# Mutating an antibody Fv against a Phycisphaeraceae Hpt domain

The target was an Hpt (histidine phosphotransfer) domain protein from Phycisphaeraceae. Its binding site lay across helices that mixed charged, aliphatic and aromatic side chains.

Target sequence: MSQVPEPLLSEFADDPDMRELVEMFVEELPGRVSSIEAALAEGLLEDLARLSHQLKGAAGGYGFMPITDAAREVEALAKSGAELDALRGEVDALLGLCRRAQA

Starting Fv: VH: QVQLVQSGAEVAKPGTSVKLSCKASGYTFTLYAIQWVKQRPGQGLEWIGTIFLIYDITGYAQKFQGKATLTADKSSKTVYMHLSSLASEDSAVYYCARYLWFDPPIEDYWGQGTSVTVSS VL: DIVMTQSHLSMSTSLGDPVSITCKASQDIDFDLAWYQQKPGQSPRRLIYSAADRDIGVPDRFTGSGAGTDFTFTISSVQAEDLAVYYCQQYDGLARTFGGGTKLEIK

Predicted complex (target, then binder):
């Protein structure tokens, strides 16, 4: 089986009016990824919940619902005070989707 | 350079109406929402309502339902606010401001404000 | 409509001192809160969004915290240019209501 996942494209990939915004979001994703990684590494659950909450809303608007769904799970776990191992698993899934995103 | 340029000061008699404008430039007009905010002299900011240009949907604060009406002309990239049945409490500065509703942190841009004075 | 309450209409402080301004929402708004600064004769300027994120170009002395219904805006070391009125604004859902504002005065 291939270990190279397909690129994740926006629902708006074919919308020329949305292209500029989708490109901007994808360009900003590495920064959001870094912030979420840092919050997890430092055990800052409130920050992790807040950053995931923000990403959940943004990703849906830019047409990346898989990221929204994954961010929703991370937000819920961070708010509930879940064990770091479970939280890390969901964060890894979220960040994996973010790294696949293309404009 | 995103800009929101608002129409000039208005003086109106009680019971009449005025139509204020907010002309946008420097960005893709239809992808952003425009909110309107009222500020009476020496008082705080009040959200009036928002027009969502991509969906042609408007939403208003309960206090301004029936008082304010938001419309847009996409060809001139201009949003309008119509204020009806003017009274002294409508004397205020009115601001328009752009935001991206699903990603509110995206760049905060405000117009310069329009003064409305309702005098007998 | 969600009501946002800032319990202090004004606060006086000295240059270099910290100050904190509070804001309470009438219902849970998660992290969907912004802080605005308005200097005399100017349009409002957003300083903080998402409860704790600084806007681009906003100095580090401005911070925000809180979640749910209770939020705090702090200036760690007040400077002369911070003379302004500060407003919280919720943006949970489509409505975007403001608090009543807190005027910061410099002694």
């Amino acid at each position: 089986m291939s270990q190279v996942p397909e690129p994740l494209l926006s629902e708006f990939a074919d919308d020329p009016d949305m292209r500029e915004l989708v490109e901007m979001f994808v360009e900003e994703l590495p920064g959001r990824v870094s912030s979420i990684e840092a919050a997890l590494a430092e055990g800052l659950l409130e920050d992790l919940a807040r950053l995931s909450h923000q990403l959940k809303g943004a990703a849906g608007g830019y047409g990346f619902m898989p990221i929204t769904d994954a961010a929703r799970e991370v937000e819920a776990l961070a708010k509930s005070g879940a064990e770091l191992d479970a939280l890390r698993g969901e964060v890894d899934a979220l960040l994996g989707l973010c790294r696949r995103a293309q404009a | 350079q995103v800009q929101l340029v608002q129409s000039g000061a208005e003086v109106a008699k009680p019971g009449t109406s005025v139509k204020l404008s907010c002309k946008a430039s420097g960005y893709t007009f239809t992808l952003y929402a425009i909110q309107w905010v009222k500020q009476r002299p020496g008082q705080g900011l009040e959200w009036i309502g928002t027009i969502f240009l991509i969906y042609d949907i408007t939403g208003y604060a309960q206090k301004f339902q029936g008082k304010a009406t938001l419309t847009a002309d996409k060809s001139s990239k201009t949003v309008y606010m119509h204020l009806s049945s003017l009274a002294s409490e409508d004397s205020a500065v009115y601001y328009c401001a752009r935001y991206l509703w699903f990603d509110p942190p995206i760049e905060d841009y405000w117009g310069q404000g329009t003064s409305v004075t309702v005098s007998s | 409509d969600i009501v946002m309450t800032q319990s202090h209409l004004s606060m006086s402080t000295s240059l270099g001192d910290p100050v904190s301004i509070t804001c309470k929402a009438s219902q849970d708004i998660d992290f969907d809160l912004a802080w605005y600064q308005q200097k005399p004769g100017q349009s409002p300027r957003r300083l903080i969004y998402s409860a704790a994120d600084r806007d681009i170009g906003v100095p580090d002395r401005f911070t925000g915290s809180g979640a749910g219904t209770d939020f705090t805006f702090t200036i760690s070391s007040v400077q002369a240019e911070d003379l302004a009125v500060y407003y919280c604004q919720q943006y949970d859902g489509l409505a975007r209501t403001f608090g009543g504002g807190t005027k910061l005065e410099i002694k």

The heavy chain initially met target D17, M18, L21, M24, R32, A58, G61 and Y62, while the light chain covered E46, A49, R50, H53 and K79. Numbering is sequential along each chain. Every structure, and every verdict on whether a mutation helped binding, was computed rather than measured.

## 1. Heavy-chain L31V and light-chain F31L/D32E

Against the starting design, heavy-chain L31V with light-chain F31L/D32E was predicted to bind far worse. The valine and glutamate kept their predecessors' partners, but the light-chain leucine lost target E46 and A49, retaining R50 and H53. Losing the broad aromatic ring was a plausible cause, though it was not isolated.

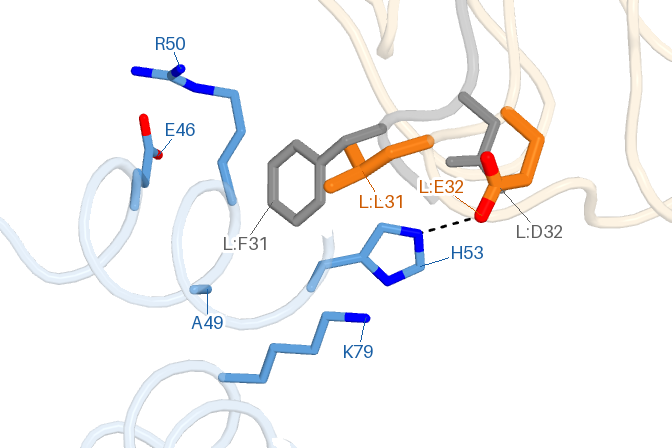
Light-chain F31L/D32E near target E46, A49, R50 and H53, with old side chains gray, new ones orange and target residues blue. Each close-up shows one of several predicted models, with close polar atoms joined by dashes; the text counts only contacts that most of the models share.

## 2. Heavy-chain E107K

When E107K went into the heavy chain, predicted affinity rose, and this mutant became the working design. Neither residue held a steady target contact, but hydrogen bonds appeared from heavy-chain T28 to target E20 and from light-chain S50 to target Q54. The charge reversal presumably acted indirectly.

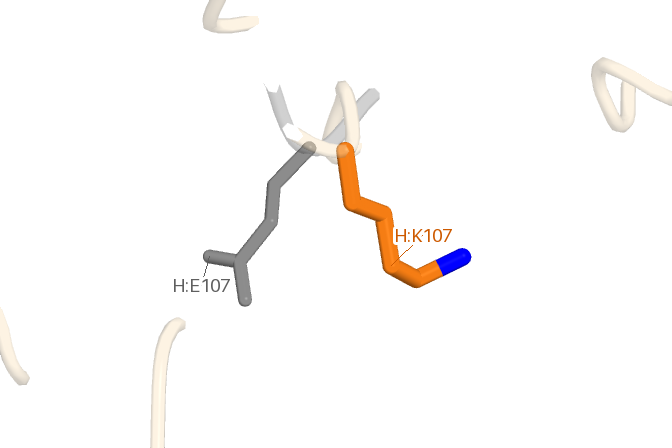
Heavy-chain E107K, with no target residue close enough to draw.

## 3. Heavy-chain T28K/F102Y/I106V

Introducing heavy-chain T28K/F102Y/I106V increased computed affinity, and all three mutations were carried forward. Position 28 traded its hydrogen bond to target E20 for a salt bridge with D17. The tyrosine preserved the packing against target G61 and Y62 and the backbone hydrogen bond to A58, while the valine still met M24. The new charge pair was the clearest difference, but its share of the gain could not be separated.

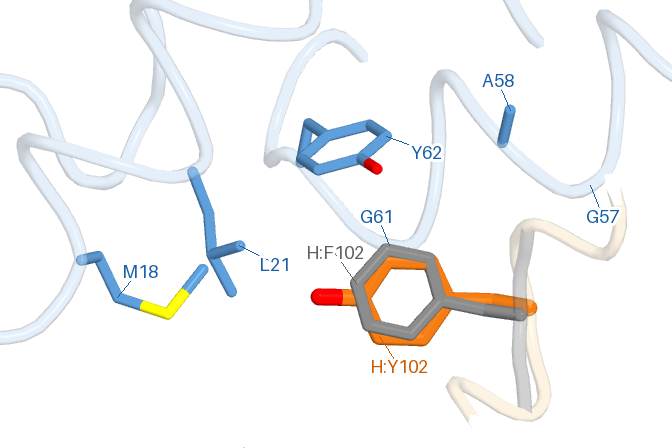
Heavy-chain F102Y beside target A58, G61 and Y62.

## 4. Heavy-chain Y32I/Y102S and light-chain D53Y

Relative to the working design, heavy-chain Y32I/Y102S with light-chain D53Y fared far worse in the prediction. The complex could not be placed reliably, so its contacts were unknown. The mutations removed the ring lying against target G61 and Y62, the carboxylate paired with R50 and a tyrosine grazing L21, any of which may have mattered.

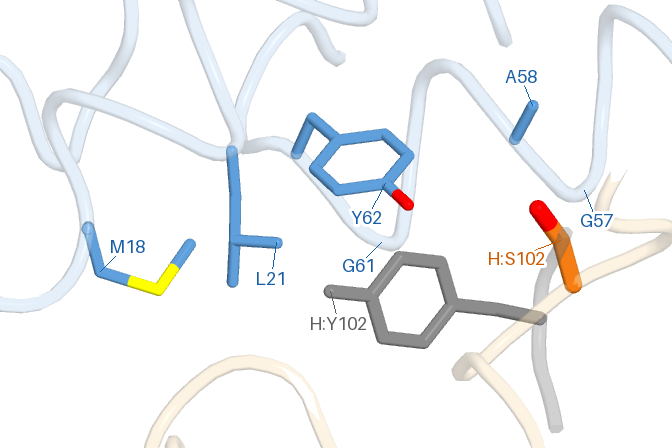
Heavy-chain Y102S with target A58, G61 and Y62.

## 5. Heavy-chain K28N and light-chain S50W/A52Y

With heavy-chain K28N and light-chain S50W/A52Y in place, modelled affinity fell sharply. The tryptophan lay against target H53 and Q54, and the tyrosine hydrogen-bonded to E46. However, the salt bridge to target D17 disappeared, as did the backbone bond from heavy-chain Y102 to target A58. The added bulk may have disturbed the seating of the heavy chain.

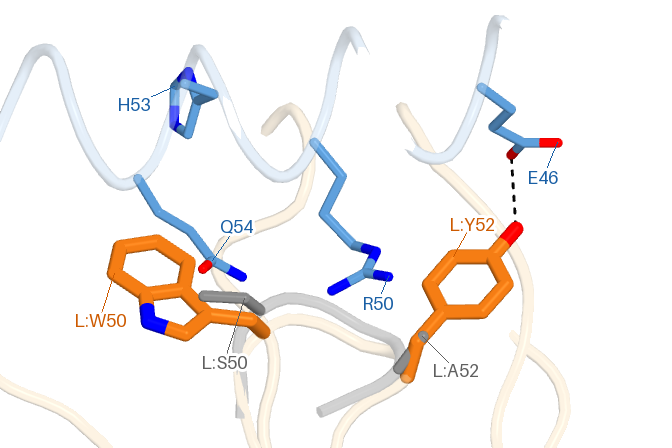
Light-chain S50W/A52Y near target E46, R50, H53 and Q54.

## 6. Light-chain R96Y

Introducing light-chain R96Y decreased predicted affinity. Neither side chain touched the target consistently, so the contacts offered no explanation.

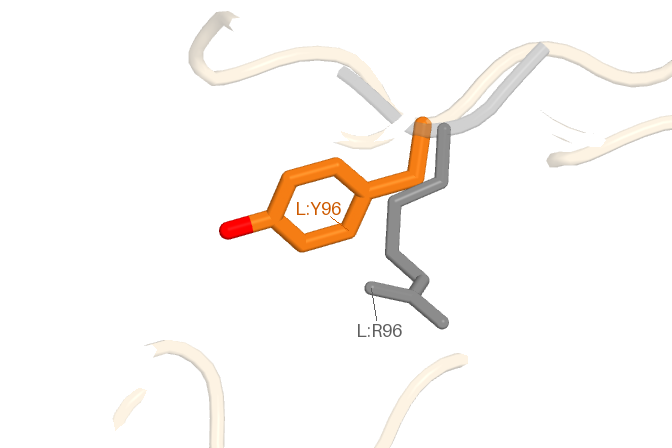
Light-chain R96Y, with no target residue within drawing range.

## 7. Heavy-chain L100Q

Heavy-chain L100Q was computed to bind far worse than the working design. The leucine had rested against target Y62, whereas the glutamine only grazed E28, and the pose shifted. Contacts formed around target D17 and E20, but heavy-chain Y102 lost its backbone bond to A58 and heavy-chain D103 its salt bridge to R32. A hydrophobic residue here probably helped seat the CDR-H3 loop.

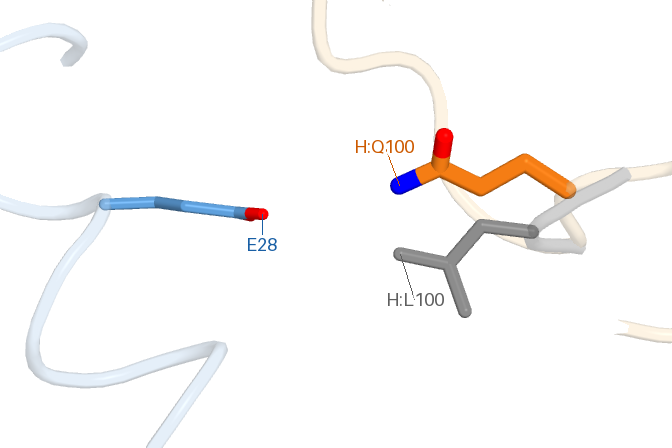
Heavy-chain L100Q near target E28, with the old binder laid onto the new pose.

## 8. Heavy-chain P105A

When the heavy chain took P105A, predicted affinity rose, making this the working design. The proline had packed against target Q54, while the alanine only brushed Q54 and R32. Light-chain D53 also lost its hydrogen bond to Q54. These thinner contacts did not explain the gain, though removing the proline may have relaxed the loop.

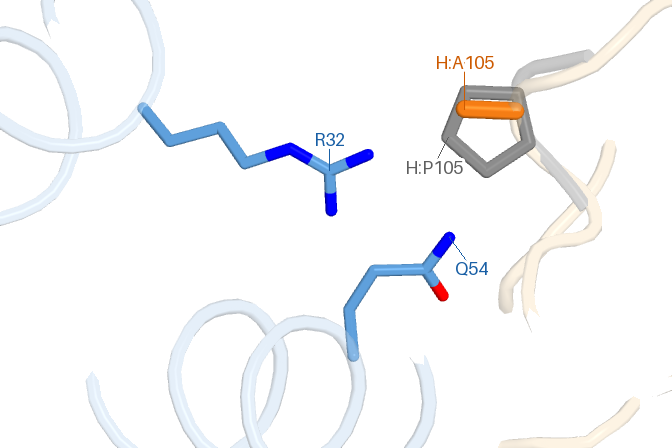
Heavy-chain P105A beside target R32 and Q54.

## 9. Heavy-chain L31G

Introducing heavy-chain L31G left expected affinity about the same, and the leucine stayed. Packing against target D17 and L21 dwindled, and heavy-chain K28 lost a hydrogen bond to the target P16 backbone. Heavy-chain Y32 and I54 settled against target L21 and M18, respectively, perhaps compensating.

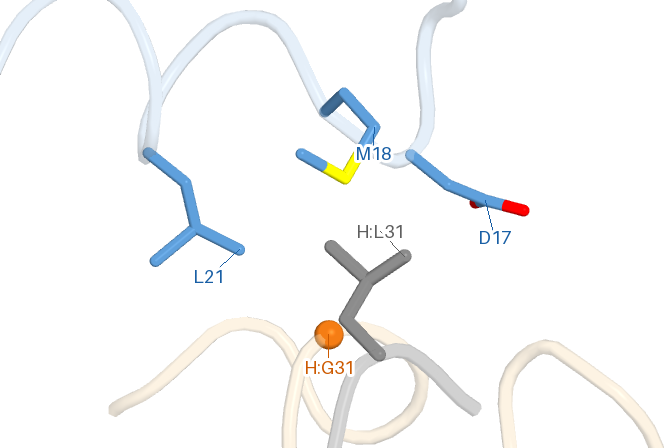
Heavy-chain L31G with target D17, M18 and L21.

## 10. Heavy-chain Y102I/D103M and light-chain F31D

Compared with the working design, heavy-chain Y102I/D103M with light-chain F31D gave much weaker predicted binding. No trustworthy pose emerged. Two interface rings had gone, along with the aspartate that bonded to target R32 and Y62, so no single loss could be blamed.

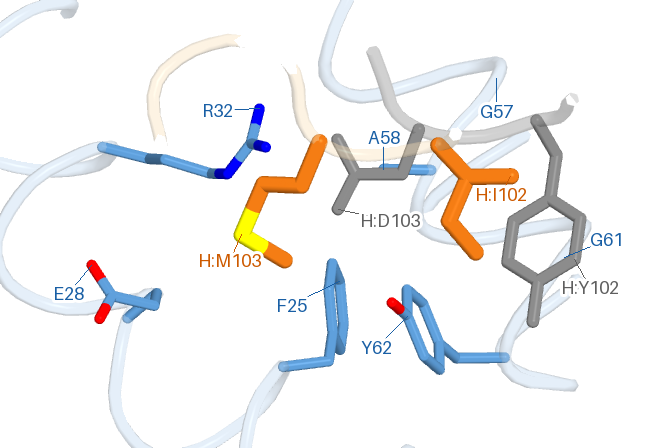
Heavy-chain Y102I/D103M with target R32, A58, G61 and Y62.

## 11. Heavy-chain D103N/A105K and light-chain F31Y

Once heavy-chain D103N/A105K and light-chain F31Y were added, computed affinity fell. The asparagine reduced the salt bridge with target R32 to a hydrogen bond, the lysine met E28, and the tyrosine exchanged E46 for K79. Heavy-chain L100 also came away from target Y62. Removing a negative charge and adding a positive one near an arginine was plausibly unfavorable, though neither was tested alone.

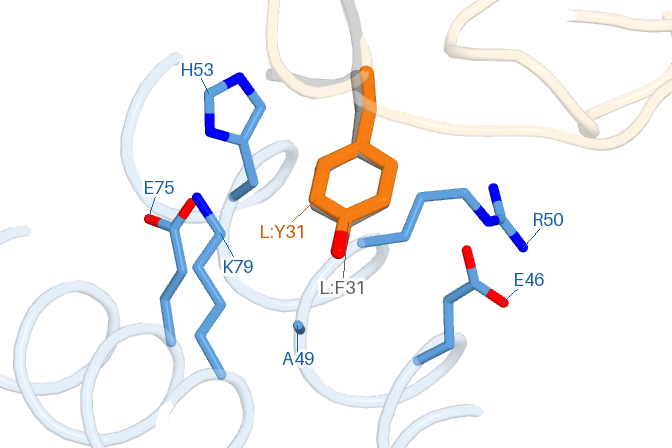
Light-chain F31Y among target E46, A49, R50, H53 and K79.

## 12. Light-chain F31W

Introducing light-chain F31W left predicted affinity essentially unchanged, and it was not adopted. The tryptophan covered target E46, A49, R50 and H53, as the phenylalanine had, and also reached K79. The smaller ring apparently sufficed.

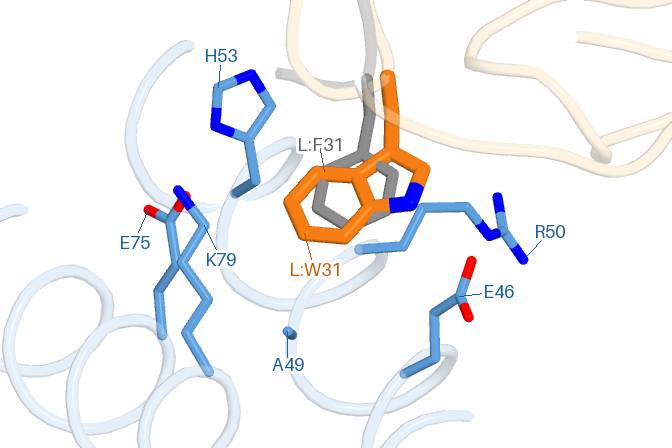
Light-chain F31W among target E46, A49, R50, H53 and K79.

## 13. Light-chain A52T

Light-chain A52T was modelled as roughly equivalent to the working design and was set aside. The threonine kept the packing against target R50 and added a hydrogen bond to it. Such bonds often gain little, because they replace bonds to water.

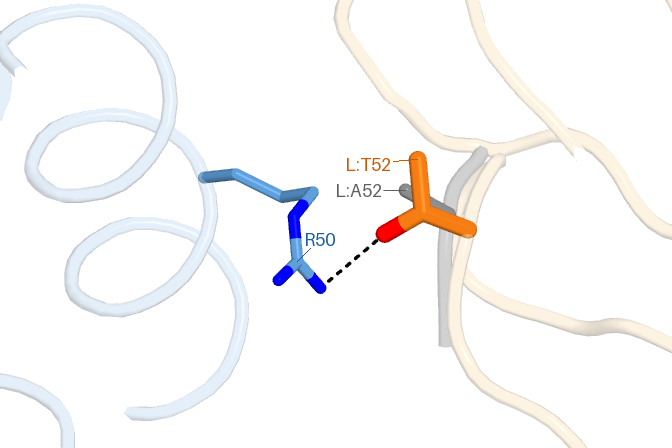
Light-chain A52T beside target R50.

## 14. Light-chain D53Q

When D53Q went into the light chain, predicted affinity held, and the aspartate was retained. Its salt bridge with target R50 gave way to glancing contacts with R50 and L51, suggesting that this charge pair contributed little overall.

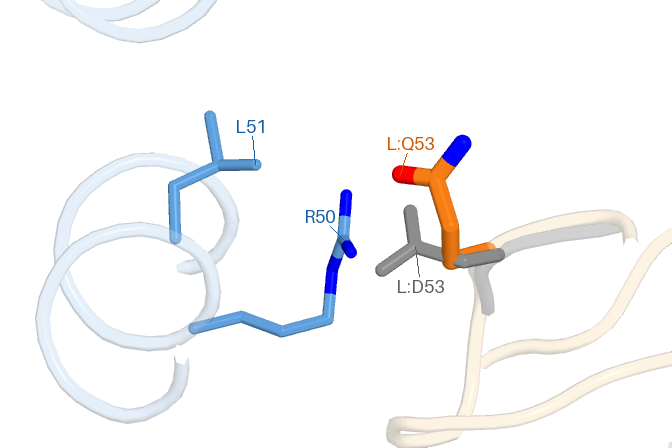
Light-chain D53Q near target R50 and L51.

## 15. Heavy-chain A105S/V106I/K107Q

Introducing heavy-chain A105S/V106I/K107Q made no clear difference to computed affinity, so the working design stood. The serine hydrogen-bonded to target R32, the isoleucine kept the M24 contact, and position 107 still had no steady partner. Unless these effects cancelled, the earlier E107K gain may have owed more to removing glutamate than to adding lysine.

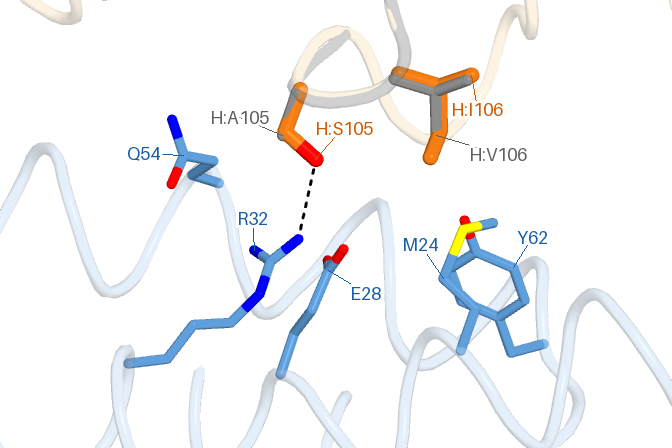
Heavy-chain A105S/V106I with target M24, R32 and Q54.

## 16. Heavy-chain Y32V and light-chain D30W/D32V

Set against the working design, heavy-chain Y32V with light-chain D30W/D32V was predicted to bind far worse. The tryptophan touched target H53 and K79 but could not keep the salt bridge to K79, and light-chain V32 lost both the hydrogen bond and the packing with H53. Heavy-chain L31 also slipped from target D17 and L21 to M18. The lost polar contacts probably contributed.

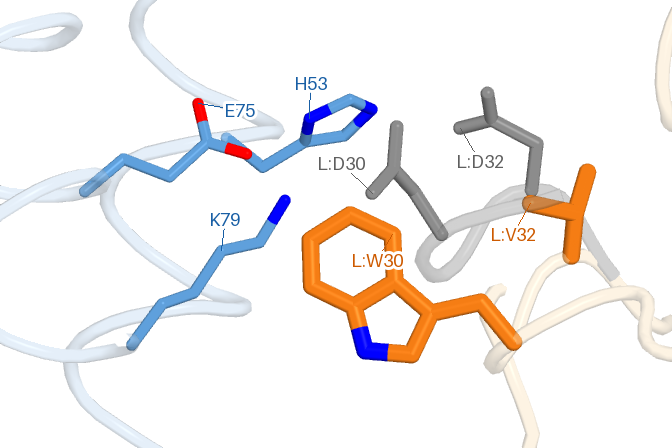
Light-chain D30W/D32V near target H53, E75 and K79.

## 17. Light-chain F31L/S50N/A52N

With F31L/S50N/A52N in the light chain, expected affinity dropped steeply. The leucine again failed to reach target E46 and A49. Light-chain N50 packed against target Q54, but N52 scarcely met target R50, and light-chain D32 lost its packing with target H53. This again implicated the missing ring, although other mutations accompanied it both times.

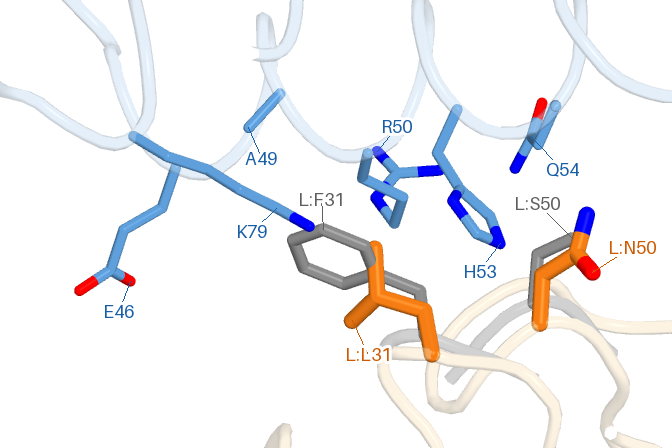
Light-chain F31L/S50N with target E46, A49, R50, H53 and Q54.

## 18. Heavy-chain F52Y

Introducing heavy-chain F52Y left modelled affinity about level, and it was not kept. Neither ring made steady target contact, consistent with the added hydroxyl having little effect.

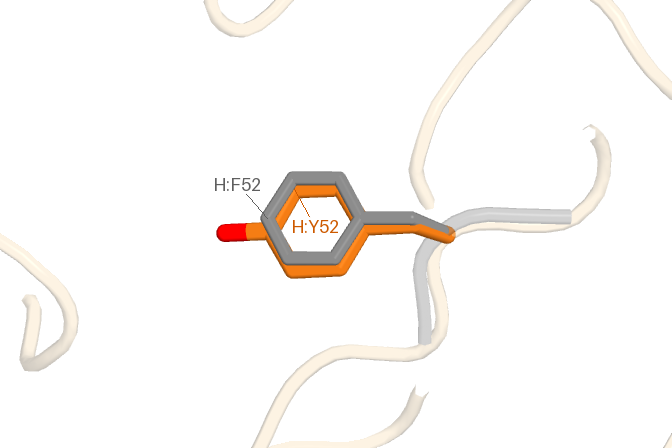
Heavy-chain F52Y, with no target residue near enough to show.

## The final design and what the target wanted

The best design was mutant 8, which carried heavy-chain T28K/F102Y/P105A/I106V/E107K and the original light chain. It was predicted to bind far better than the start, with a confidently modelled interface.

Final Fv: VH: QVQLVQSGAEVAKPGTSVKLSCKASGYKFTLYAIQWVKQRPGQGLEWIGTIFLIYDITGYAQKFQGKATLTADKSSKTVYMHLSSLASEDSAVYYCARYLWYDPAVKDYWGQGTSVTVSS VL: DIVMTQSHLSMSTSLGDPVSITCKASQDIDFDLAWYQQKPGQSPRRLIYSAADRDIGVPDRFTGSGAGTDFTFTISSVQAEDLAVYYCQQYDGLARTFGGGTKLEIK

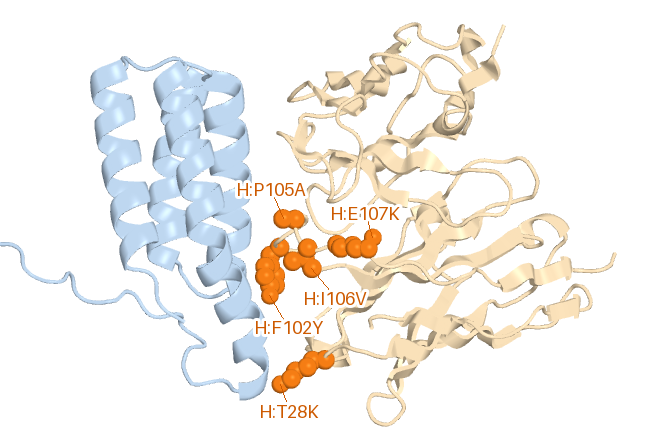
The final complex, with the target pale blue, the binder pale orange and side chains differing from the start as orange spheres.

The predictions favored a heavy chain seated around target Y62. That meant a hydrophobic L100, an aromatic residue at 102 with its backbone bonded to target A58, and an acidic D103 paired with target R32. Only the leucine was tested alone. They also preferred alanine to proline at heavy-chain 105 and lysine to glutamate at 107, while a lysine at 28 facing target D17 was part of an improved combination.

On the light chain, they favored phenylalanine or tryptophan at 31, spread over target E46, A49, R50 and H53. The flanking D30 and D32 appeared suited to target K79 and H53, respectively. Heavy-chain 31 and 52 and light-chain 52 and 53 each tolerated a single substitution without gain.

The changes to avoid, by these predictions, were heavy-chain L100Q, light-chain R96Y, and combinations that stripped the central rings or carboxylates, or that put bulky rings at light-chain 50 and 52 while giving up heavy-chain K28.